# Fitting an antibody to an acidic helical surface

How do you bind a surface where carboxylates sit right beside leucines and a tyrosine? Covering the nonpolar side chains is favorable, but it risks stripping water from their charged neighbors. That was the problem posed to an antibody Fv by this site on the Fe-S metabolism associated domain-containing protein from Marispirochaeta. All structures and outcomes here were computed, not measured.

Target: MCVRISDLREDLNLLSSWEERFEYVIDLGKDLPAFPENRKTEEYRVRGCMSRVWVYPRWEETDNTRVFRLLVESDSAIVKGLAAVLVMRYDGVPEADLPEDSSDGLFSELGFAEHISPSRRNGLAALEGRIRSFIDG

Starting Fv: VH: EVQLVQSGAEVKKPGESLKISCKGSGYIFSHSSIGWVRQMPGKGLEWMGIILPRLLVARYSPSFQGQVTISADKSITTAYLQWSSLKASDTAMYYCARESDEERAIYGYWGQGTLVTVSS VL: DIVMTQTPLSSPVTLGQPASISCRSSQSVVDSYGNTRLSWLQQRPGQPPRLLIYKASNRFSGVPDRFSGSGAGTDFTLKISRVEAEDVGVYYCMQSLNGKSTFGGGTKVEIK

Predicted complex (target, then binder):
């Protein structure tokens, strides 16, 4: 199964350098499910990112609720890796349990804040904003 | 089912090299850390170190830093513990252990142990 | 290095009576995420160690409910509410803060 946020935290405790932590995150991006080529369109493109980033949010209906599903793609390995952390946070989560706060605190907690460029941080915020817009709409 | 199967008992002489193995199955090998634990005859448990197979990064107890090498081969889901030059004081039982899926409970699964005997 | 000190070294117990084992760490074993990285292991004679308790108080799968862990900060306790013959062995506390572990010296539980 997919790596959970708690798994990420535990593994990062073994990594002493920012380089190792980024290598881990880039590797997580490689584990993401394939993004459908027919959805790499302007409709699914996230604006405000230096890299090309696509997001495909959707609901899956169950008997009692709906579960949020999320695919993300990028032409940047670093951006895709950081986006994988967002996927861990949102994908497969029942509507009632979805995060209500931004991921900025999580990226700080994981030790990335000093090592994510302002343009990448803005791009991640834009990506999360697009996810929240879908959930709230 | 999750299993850790260790290589068989070893009888060695001082100065010889040795590499013992711990093969994992029933889980995604790169997703769990694997630790090594020594137990000298009649003594308690001693943590030797741990490896994260995703990046092949190892960390060691200060007592074992520079004394052993911990490594892994992802293609055959196997972790290793090795000595370049064994001493009689390396006579012990050696266990590998990994985290369990249950909230990453550290060392929820253990190998059966590998007895290493080093004598002249 | 975090030193783990267990007491007692030996705990002879009458069958069916409780046993209590203490573990003290030389410093906090709470990680930056608020998890208490303290585990209890059982090693029966001639067997590999077995996880009983993780994160101070969580019982591992398949562990009987007569085993319980408690404590916070630096002081921890493993309790066996009613000792059975199969509980004979050596019990270890272990901290695992930041991916590095140390064991306590062990406590031998035996039936008297």
């Amino acid at each position: 199964m997919c790596v959970r946020i708690s798994d990420l935290r535990e593994d990062l405790n073994l990594l002493s350098s920012w380089e190792e932590r980024f290598e881990y995150v880039i590797d997580l991006g490689k584990d993401l499910p394939a993004f459908p080529e027919n959805r790499k369109t302007e409709e699914y493109r996230v604006r405000g990112c230096m890299s090309r980033v696509w997001v495909y949010p959707r609901w899956e209906e169950t008997d009692n609720t709906r579960v949020f599903r999320l695919l993300v793609e990028s032409d940047s390995a670093i951006v895709k890796g950081l986006a994988a952390v967002l996927v861990m946070r949102y994908d497969g989560v029942p509507e009632a349990d979805l995060p209500e706060d931004s991921s900025d605190g999580l990226f700080s907690e994981l030790g990335f804040a000093e090592h994510i460029s302002p343009s990448r941080r803005n791009g991640l915020a834009a990506l999360e904003g697009r996810i929240r817009s879908f959930i709230d709409g | 089912e999750v299993q850790l199967v260790q290589s068989g008992a070893e009888v060695k002489k001082p100065g010889e090299s040795l590499k013992i193995s711990c093969k994992g199955s029933g889980y995604i090998f790169s997703h769990s850390s694997i630790g090594w634990v020594r137990q000298m005859p009649g003594k308690g448990l001693e943590w030797m170190g741990i490896i994260l197979p995703r990046l092949l990064v190892a960390r060691y107890s200060p007592s074992f830093q520079g004394q052993v090498t911990i490594s892994a081969d992802k293609s055959i889901t196997t972790a290793y513990l090795q000595w370049s030059s064994l001493k009689a004081s390396d006579t012990a039982m050696y266990y590998c252990a990994r985290e369990s899926d249950e909230e990453r409970a550290i060392y929820g699964y253990w190998g059966q142990g590998t007895l290493v005997t080093v004598s002249s | 290095d975090i030193v783990m000190t267990q007491t007692p070294l030996s705990s002879p117990v009458t069958l069916g009576q409780p046993a209590s084992i203490s573990c003290r760490s030389s410093q906090s074993v709470v990680d930056s995420y608020g998890n208490t990285r303290l585990s209890w292991l059982q090693q029966r004679p001639g067997q590999p160690p077995r996880l009983l308790i993780y994160k101070a108080s969580n019982r591992f799968s398949g562990v009987p409910d007569r085993f319980s862990g408690s404590g916070a900060g630096t002081d921890f306790t493993l309790k066996i509410s009613r000792v059975e013959a199969e509980d004979v062995g050596v019990y270890y506390c272990m901290q695992s803060l930041n991916g590095k572990s140390t064991f306590g010296g062990g406590t031998k539980v035996e039936i008297k």

Binder residues carry H: or L: for the heavy or light chain, and unprefixed residues belong to the target. Numbering is sequential along each chain.

## CDR-H2 arginines and a CDR-L1 salt bridge

In this model, H:R54G with L:R37L appeared to leave the antibody far worse at binding. In the parent sequence, H:Arg54 lay against Tyr24 and formed salt bridges with Asp27 and Asp31, while L:Arg37 paired with Glu10. The mutant could not be placed reliably. Lost charge pairing was a likely cause, though neither mutation could be blamed individually.

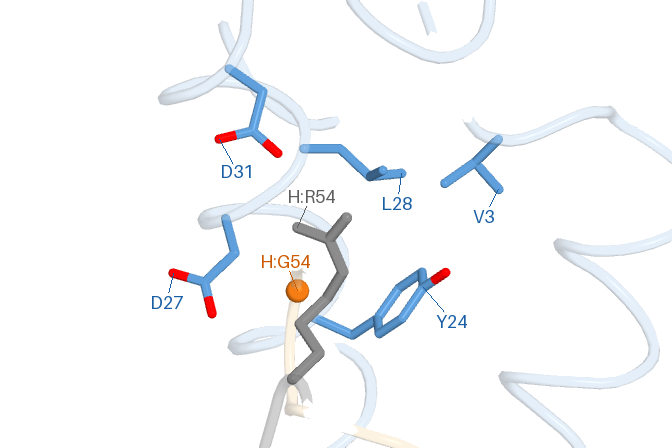
H:R54G near Tyr24, Asp27 and Asp31, with the old side chain gray, the new one orange and target residues blue. Dashes in these pictures mark polar contacts in a single prediction; only those that persist from model to model count as bonds in the text.

In silico, H:R59D lowered the expected affinity. H:Arg59 had paired with Glu20 and hydrogen-bonded to Ser16 and the Leu14 backbone. No dependable pose emerged, but aspartate would presumably have faced Glu20 with a like charge.

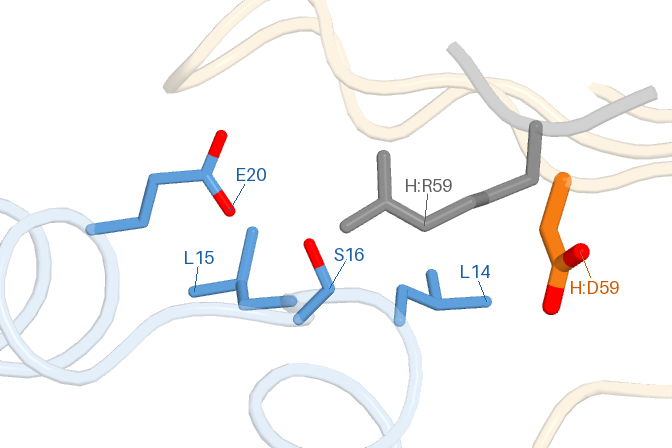
H:R59D beside Leu14, Ser16 and Glu20.

The H:R59I form was also predicted to perform worse than the parent sequence, and its placement was uncertain. Since a neutral replacement lost ground too, repulsion could not be the whole explanation: the arginine's own polar contacts probably mattered.

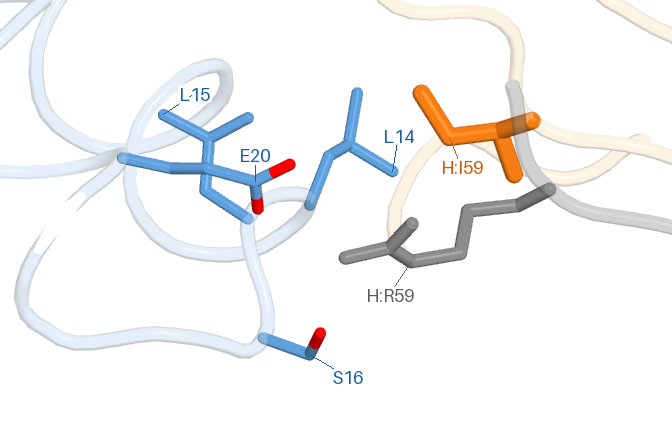
H:R59I with Leu14, Leu15, Ser16 and Glu20.

For H:R54F, the computed result was a loss in binding, with no settled pose. Phenylalanine could in principle still cover Tyr24, but it offered no charge to Asp27 or Asp31, suggesting that bulk alone was insufficient.

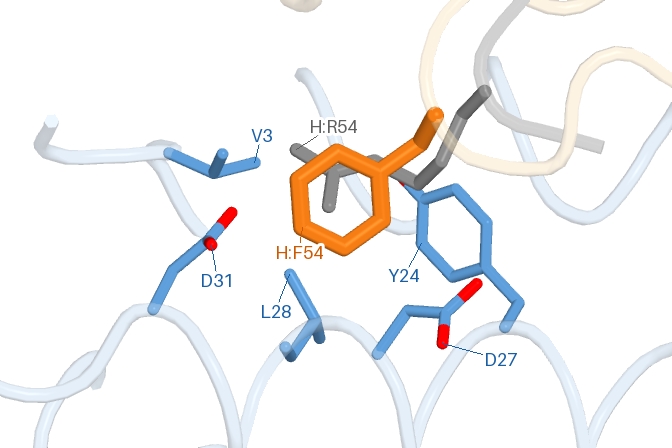
H:R54F near Tyr24, Asp27 and Asp31.

## Contacts around Val3, Glu10 and the leucine patch

Under H:H31L plus L:K55L, predicted binding was worse. H:His31 had rested on Val3, and L:Lys55 in CDR-L2 had formed a salt bridge with Glu10. Losing that bridge was a plausible cost, but the new contacts were unresolved and the mutations were never separated.

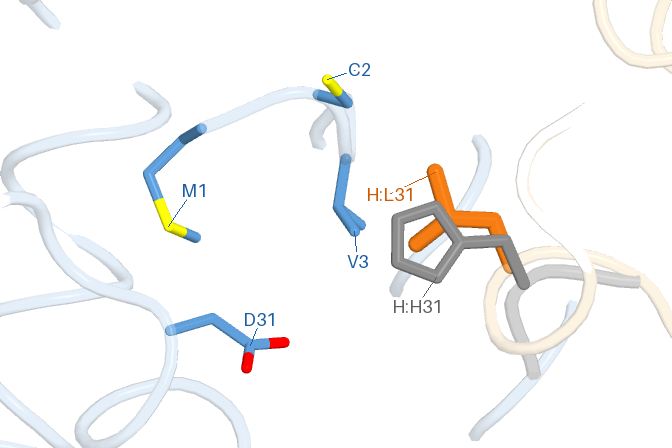
H:H31L with Met1, Cys2, Val3 and Asp31.

In the model, L:G99I appeared to weaken binding. This CDR-L3 glycine had only grazed Leu14, so lost contacts explained little, and the design had no trustworthy pose. Isoleucine may have crowded the interface or strained a loop that needed glycine's backbone freedom.

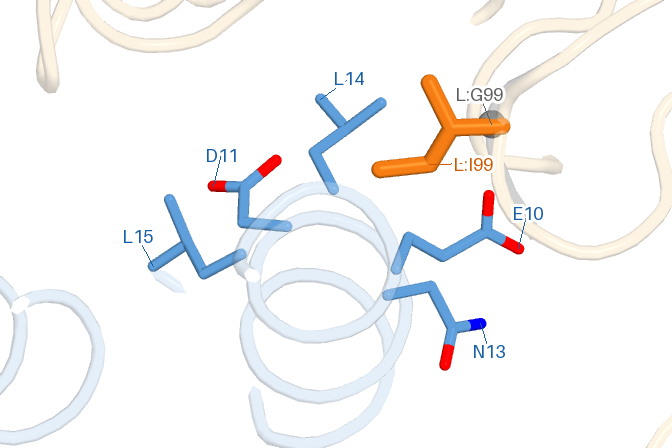
L:G99I laid onto the parent's pose, near Asn13, Leu14 and Leu15.

Together, H:L55R and L:G99V lowered the computed affinity. H:Leu55 had nestled against Leu15, Glu23 and Tyr24, while L:Gly99 sat at the edge of Leu14. With no reliable complex to inspect, either a charge in a partly nonpolar niche or another branched replacement for glycine could have been responsible.

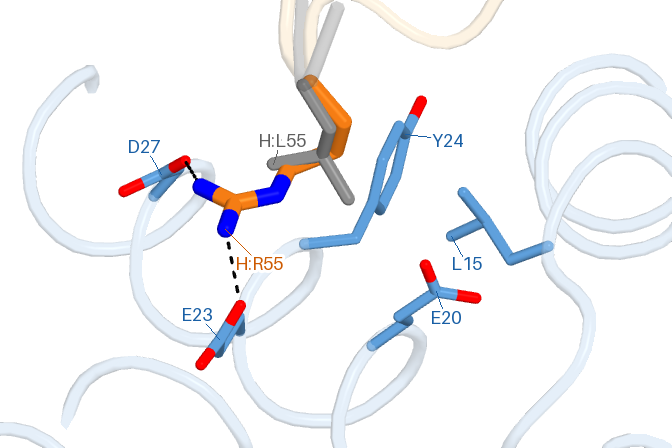
H:L55R among Leu15, Glu20, Glu23 and Tyr24.

## CDR-H3 along the Glu10 helix

The H:A105Y form performed far better in the prediction and became the parent sequence. Alanine had made no steady target contact. Tyrosine packed against Glu10 and Leu14 and hydrogen-bonded to Asp11 and the Glu10 backbone. It probably filled unused space, its ring covering nonpolar atoms while its hydroxyl served polar ones. Elsewhere, H:His31 gained a hydrogen bond to Asp31, and H:Glu99 no longer sat close to Glu10.

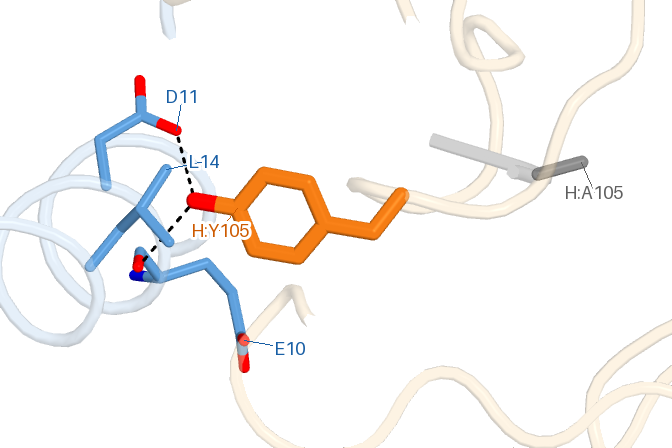
H:A105Y with Glu10, Asp11 and Leu14, the old binder laid onto the new pose.

For H:E103S, the result was a gain in modelled binding, and the mutation was kept. The glutamate had lacked a stable partner and serine merely brushed Glu10, although the H:Arg104 backbone gained a hydrogen bond to that residue. The benefit may have come from removing negative charge near an acidic helix.

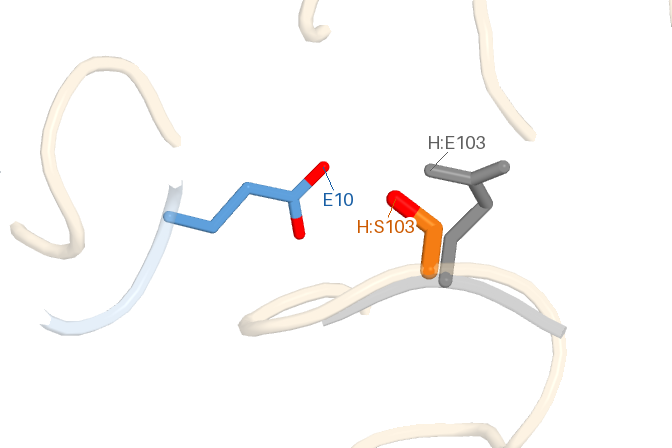
H:E103S beside Glu10.

With H:R104N and L:N98R, predicted binding was far worse. H:Arg104 had lain along Asp7 and Glu10 and formed salt bridges with Asp7 and Asp11, while L:Asn98 in CDR-L3 touched Asn13. The model found no convincing arrangement for the pair. Asparagine lacked the reach and charge to replace arginine, but extra bulk near Asn13 might also have hurt.

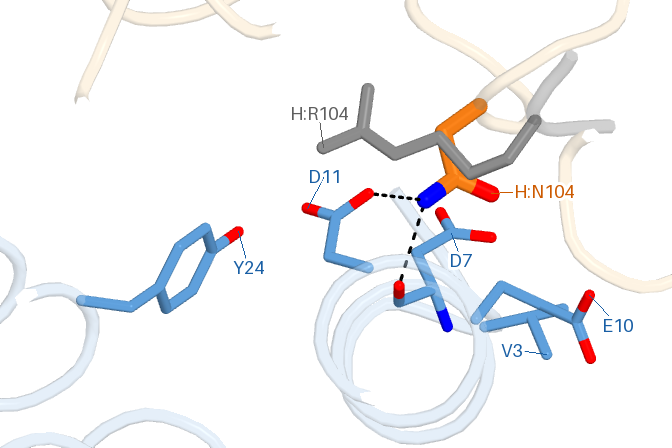
H:R104N near Asp7, Glu10 and Asp11.

## CDR-H2 over Leu15

In this model, H:V57R appeared to make a poorer binder. Valine had lightly touched Leu15 and Glu20, whereas arginine formed salt bridges with Glu20 and Glu23. Those contacts did not explain the loss; perhaps they failed to repay the cost of desolvating and ordering a long side chain.

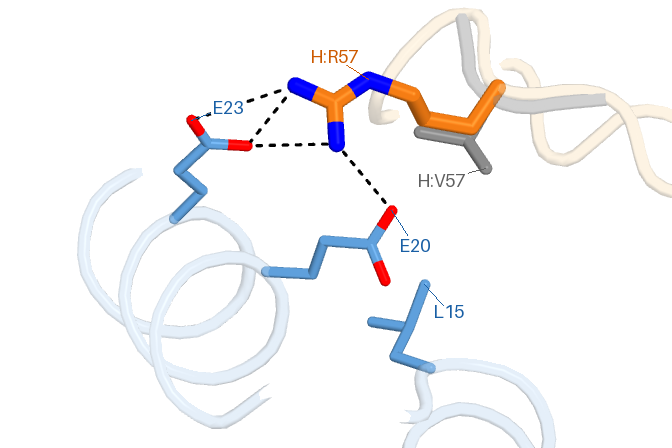
H:V57R with Leu15, Glu20 and Glu23.

In silico, H:L55I raised the expected affinity, and it joined the parent sequence. Isoleucine kept leucine's contacts with Leu15, Glu23 and Tyr24 and added Glu20, while H:Leu52 regained packing against Asp11. Branching closer to the backbone apparently suited this niche.

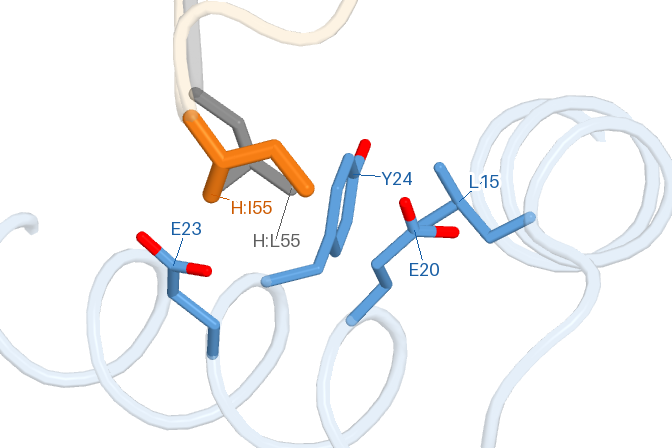
H:L55I among Leu15, Glu20, Glu23 and Tyr24.

## Polar contacts across both chains

The H:D101G form was predicted to perform about on a par with the parent sequence and was not kept. Both residues hydrogen-bonded to Arg4 through their own backbone, which probably made the side chain dispensable.

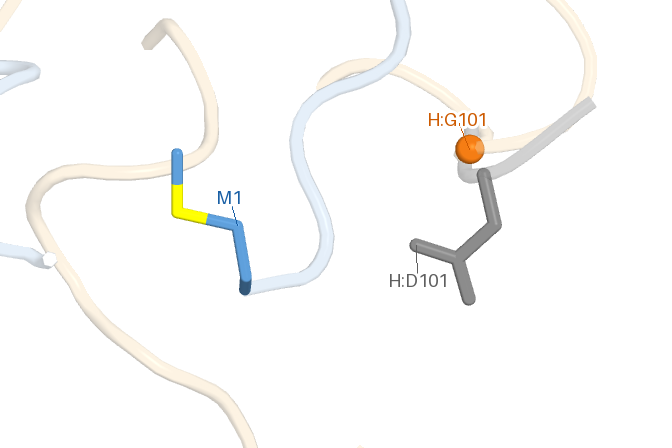
H:D101G near Met1.

For H:E99N with L:R37Y, computed binding improved, and both were carried forward. H:Glu99 had sat near the like-charged Asp11, whereas asparagine made no lasting contact. L:Tyr37 replaced the salt bridge to Glu10 with a hydrogen bond and packing. Meanwhile, framework H:Lys74 gained a salt bridge to Asp27, and H:Arg104 lost its bridge to Asp7. Reduced repulsion, better packing or both could have accounted for the gain.

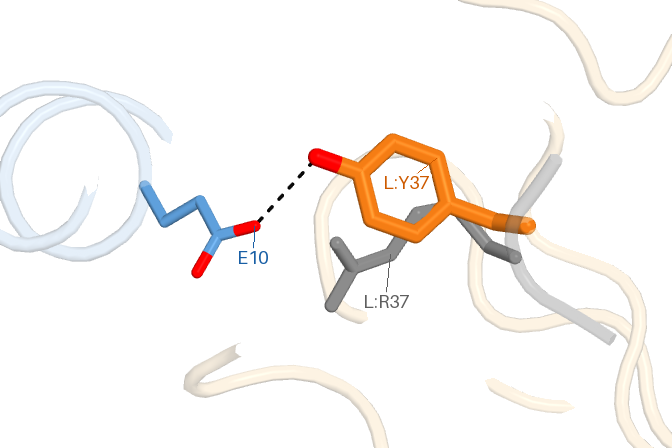
L:R37Y beside Glu10.

Under H:R54D, modelled binding was far worse. Arginine had packed against Tyr24, Asp27 and Leu28 and paired with Asp27 and Asp31. Aspartate gave all that up and put a negative charge beside Asp27. Like the glycine and phenylalanine designs, this was consistent with a need for a long, positive side chain.

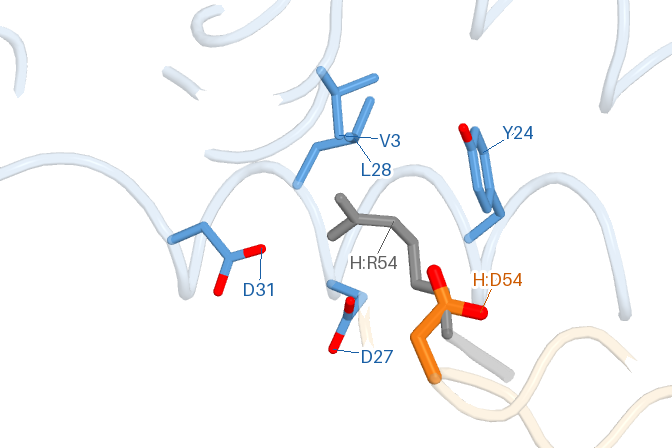
H:R54D with Tyr24, Asp27, Leu28 and Asp31.

In the model, L:N98S left binding no clearly better or worse, so asparagine stayed. Its hydrogen bond to Asn13 gave way to serine's glancing contact with Asn13 and Leu14, suggesting that the bond contributed little.

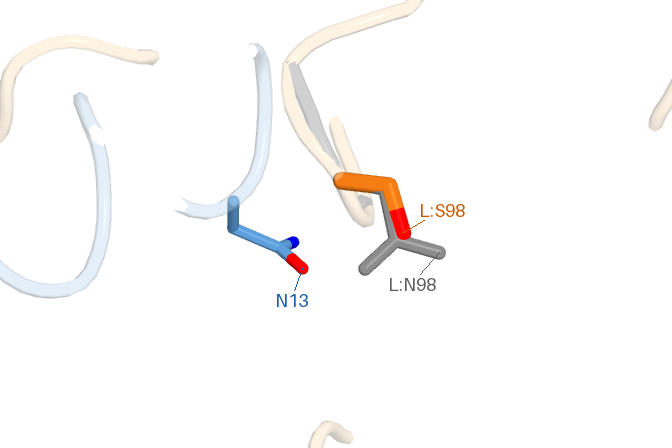
L:N98S beside Asn13.

## The interface as a whole

The best design combined H:L55I, H:E99N, H:E103S, H:A105Y and L:R37Y, and was predicted to bind far better than the starting Fv.

Best design: VH: EVQLVQSGAEVKKPGESLKISCKGSGYIFSHSSIGWVRQMPGKGLEWMGIILPRILVARYSPSFQGQVTISADKSITTAYLQWSSLKASDTAMYYCARNSDESRYIYGYWGQGTLVTVSS VL: DIVMTQTPLSSPVTLGQPASISCRSSQSVVDSYGNTYLSWLQQRPGQPPRLLIYKASNRFSGVPDRFSGSGAGTDFTLKISRVEAEDVGVYYCMQSLNGKSTFGGGTKVEIK

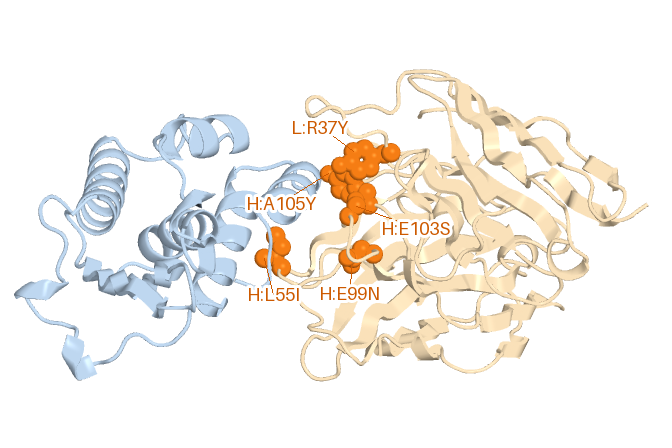
The final complex, with the target pale blue, the binder pale orange and side chains that differ from the start as orange spheres.

The predictions favored arginine at H:54, facing Asp27 and Asp31, and at H:59, facing Glu20 and Ser16. H:Arg104 near Asp11 probably belonged with them, although it was changed only in a pair. For packing, they favored tyrosine at H:105 over Glu10 and Leu14, and compact aliphatic residues, H:Ile55 and H:Val57, over Leu15. Around Glu10 and Asp11, they preferred neutral polar groups: serine at H:103, and asparagine at H:99 together with tyrosine at L:37.

H:101 and L:98 tolerated smaller residues. The predictions argued against acids facing the target's carboxylates, branched bulk at L:Gly99, and adding arginine simply because the surface is acidic: at H:57, even new salt bridges came with weaker modelled binding.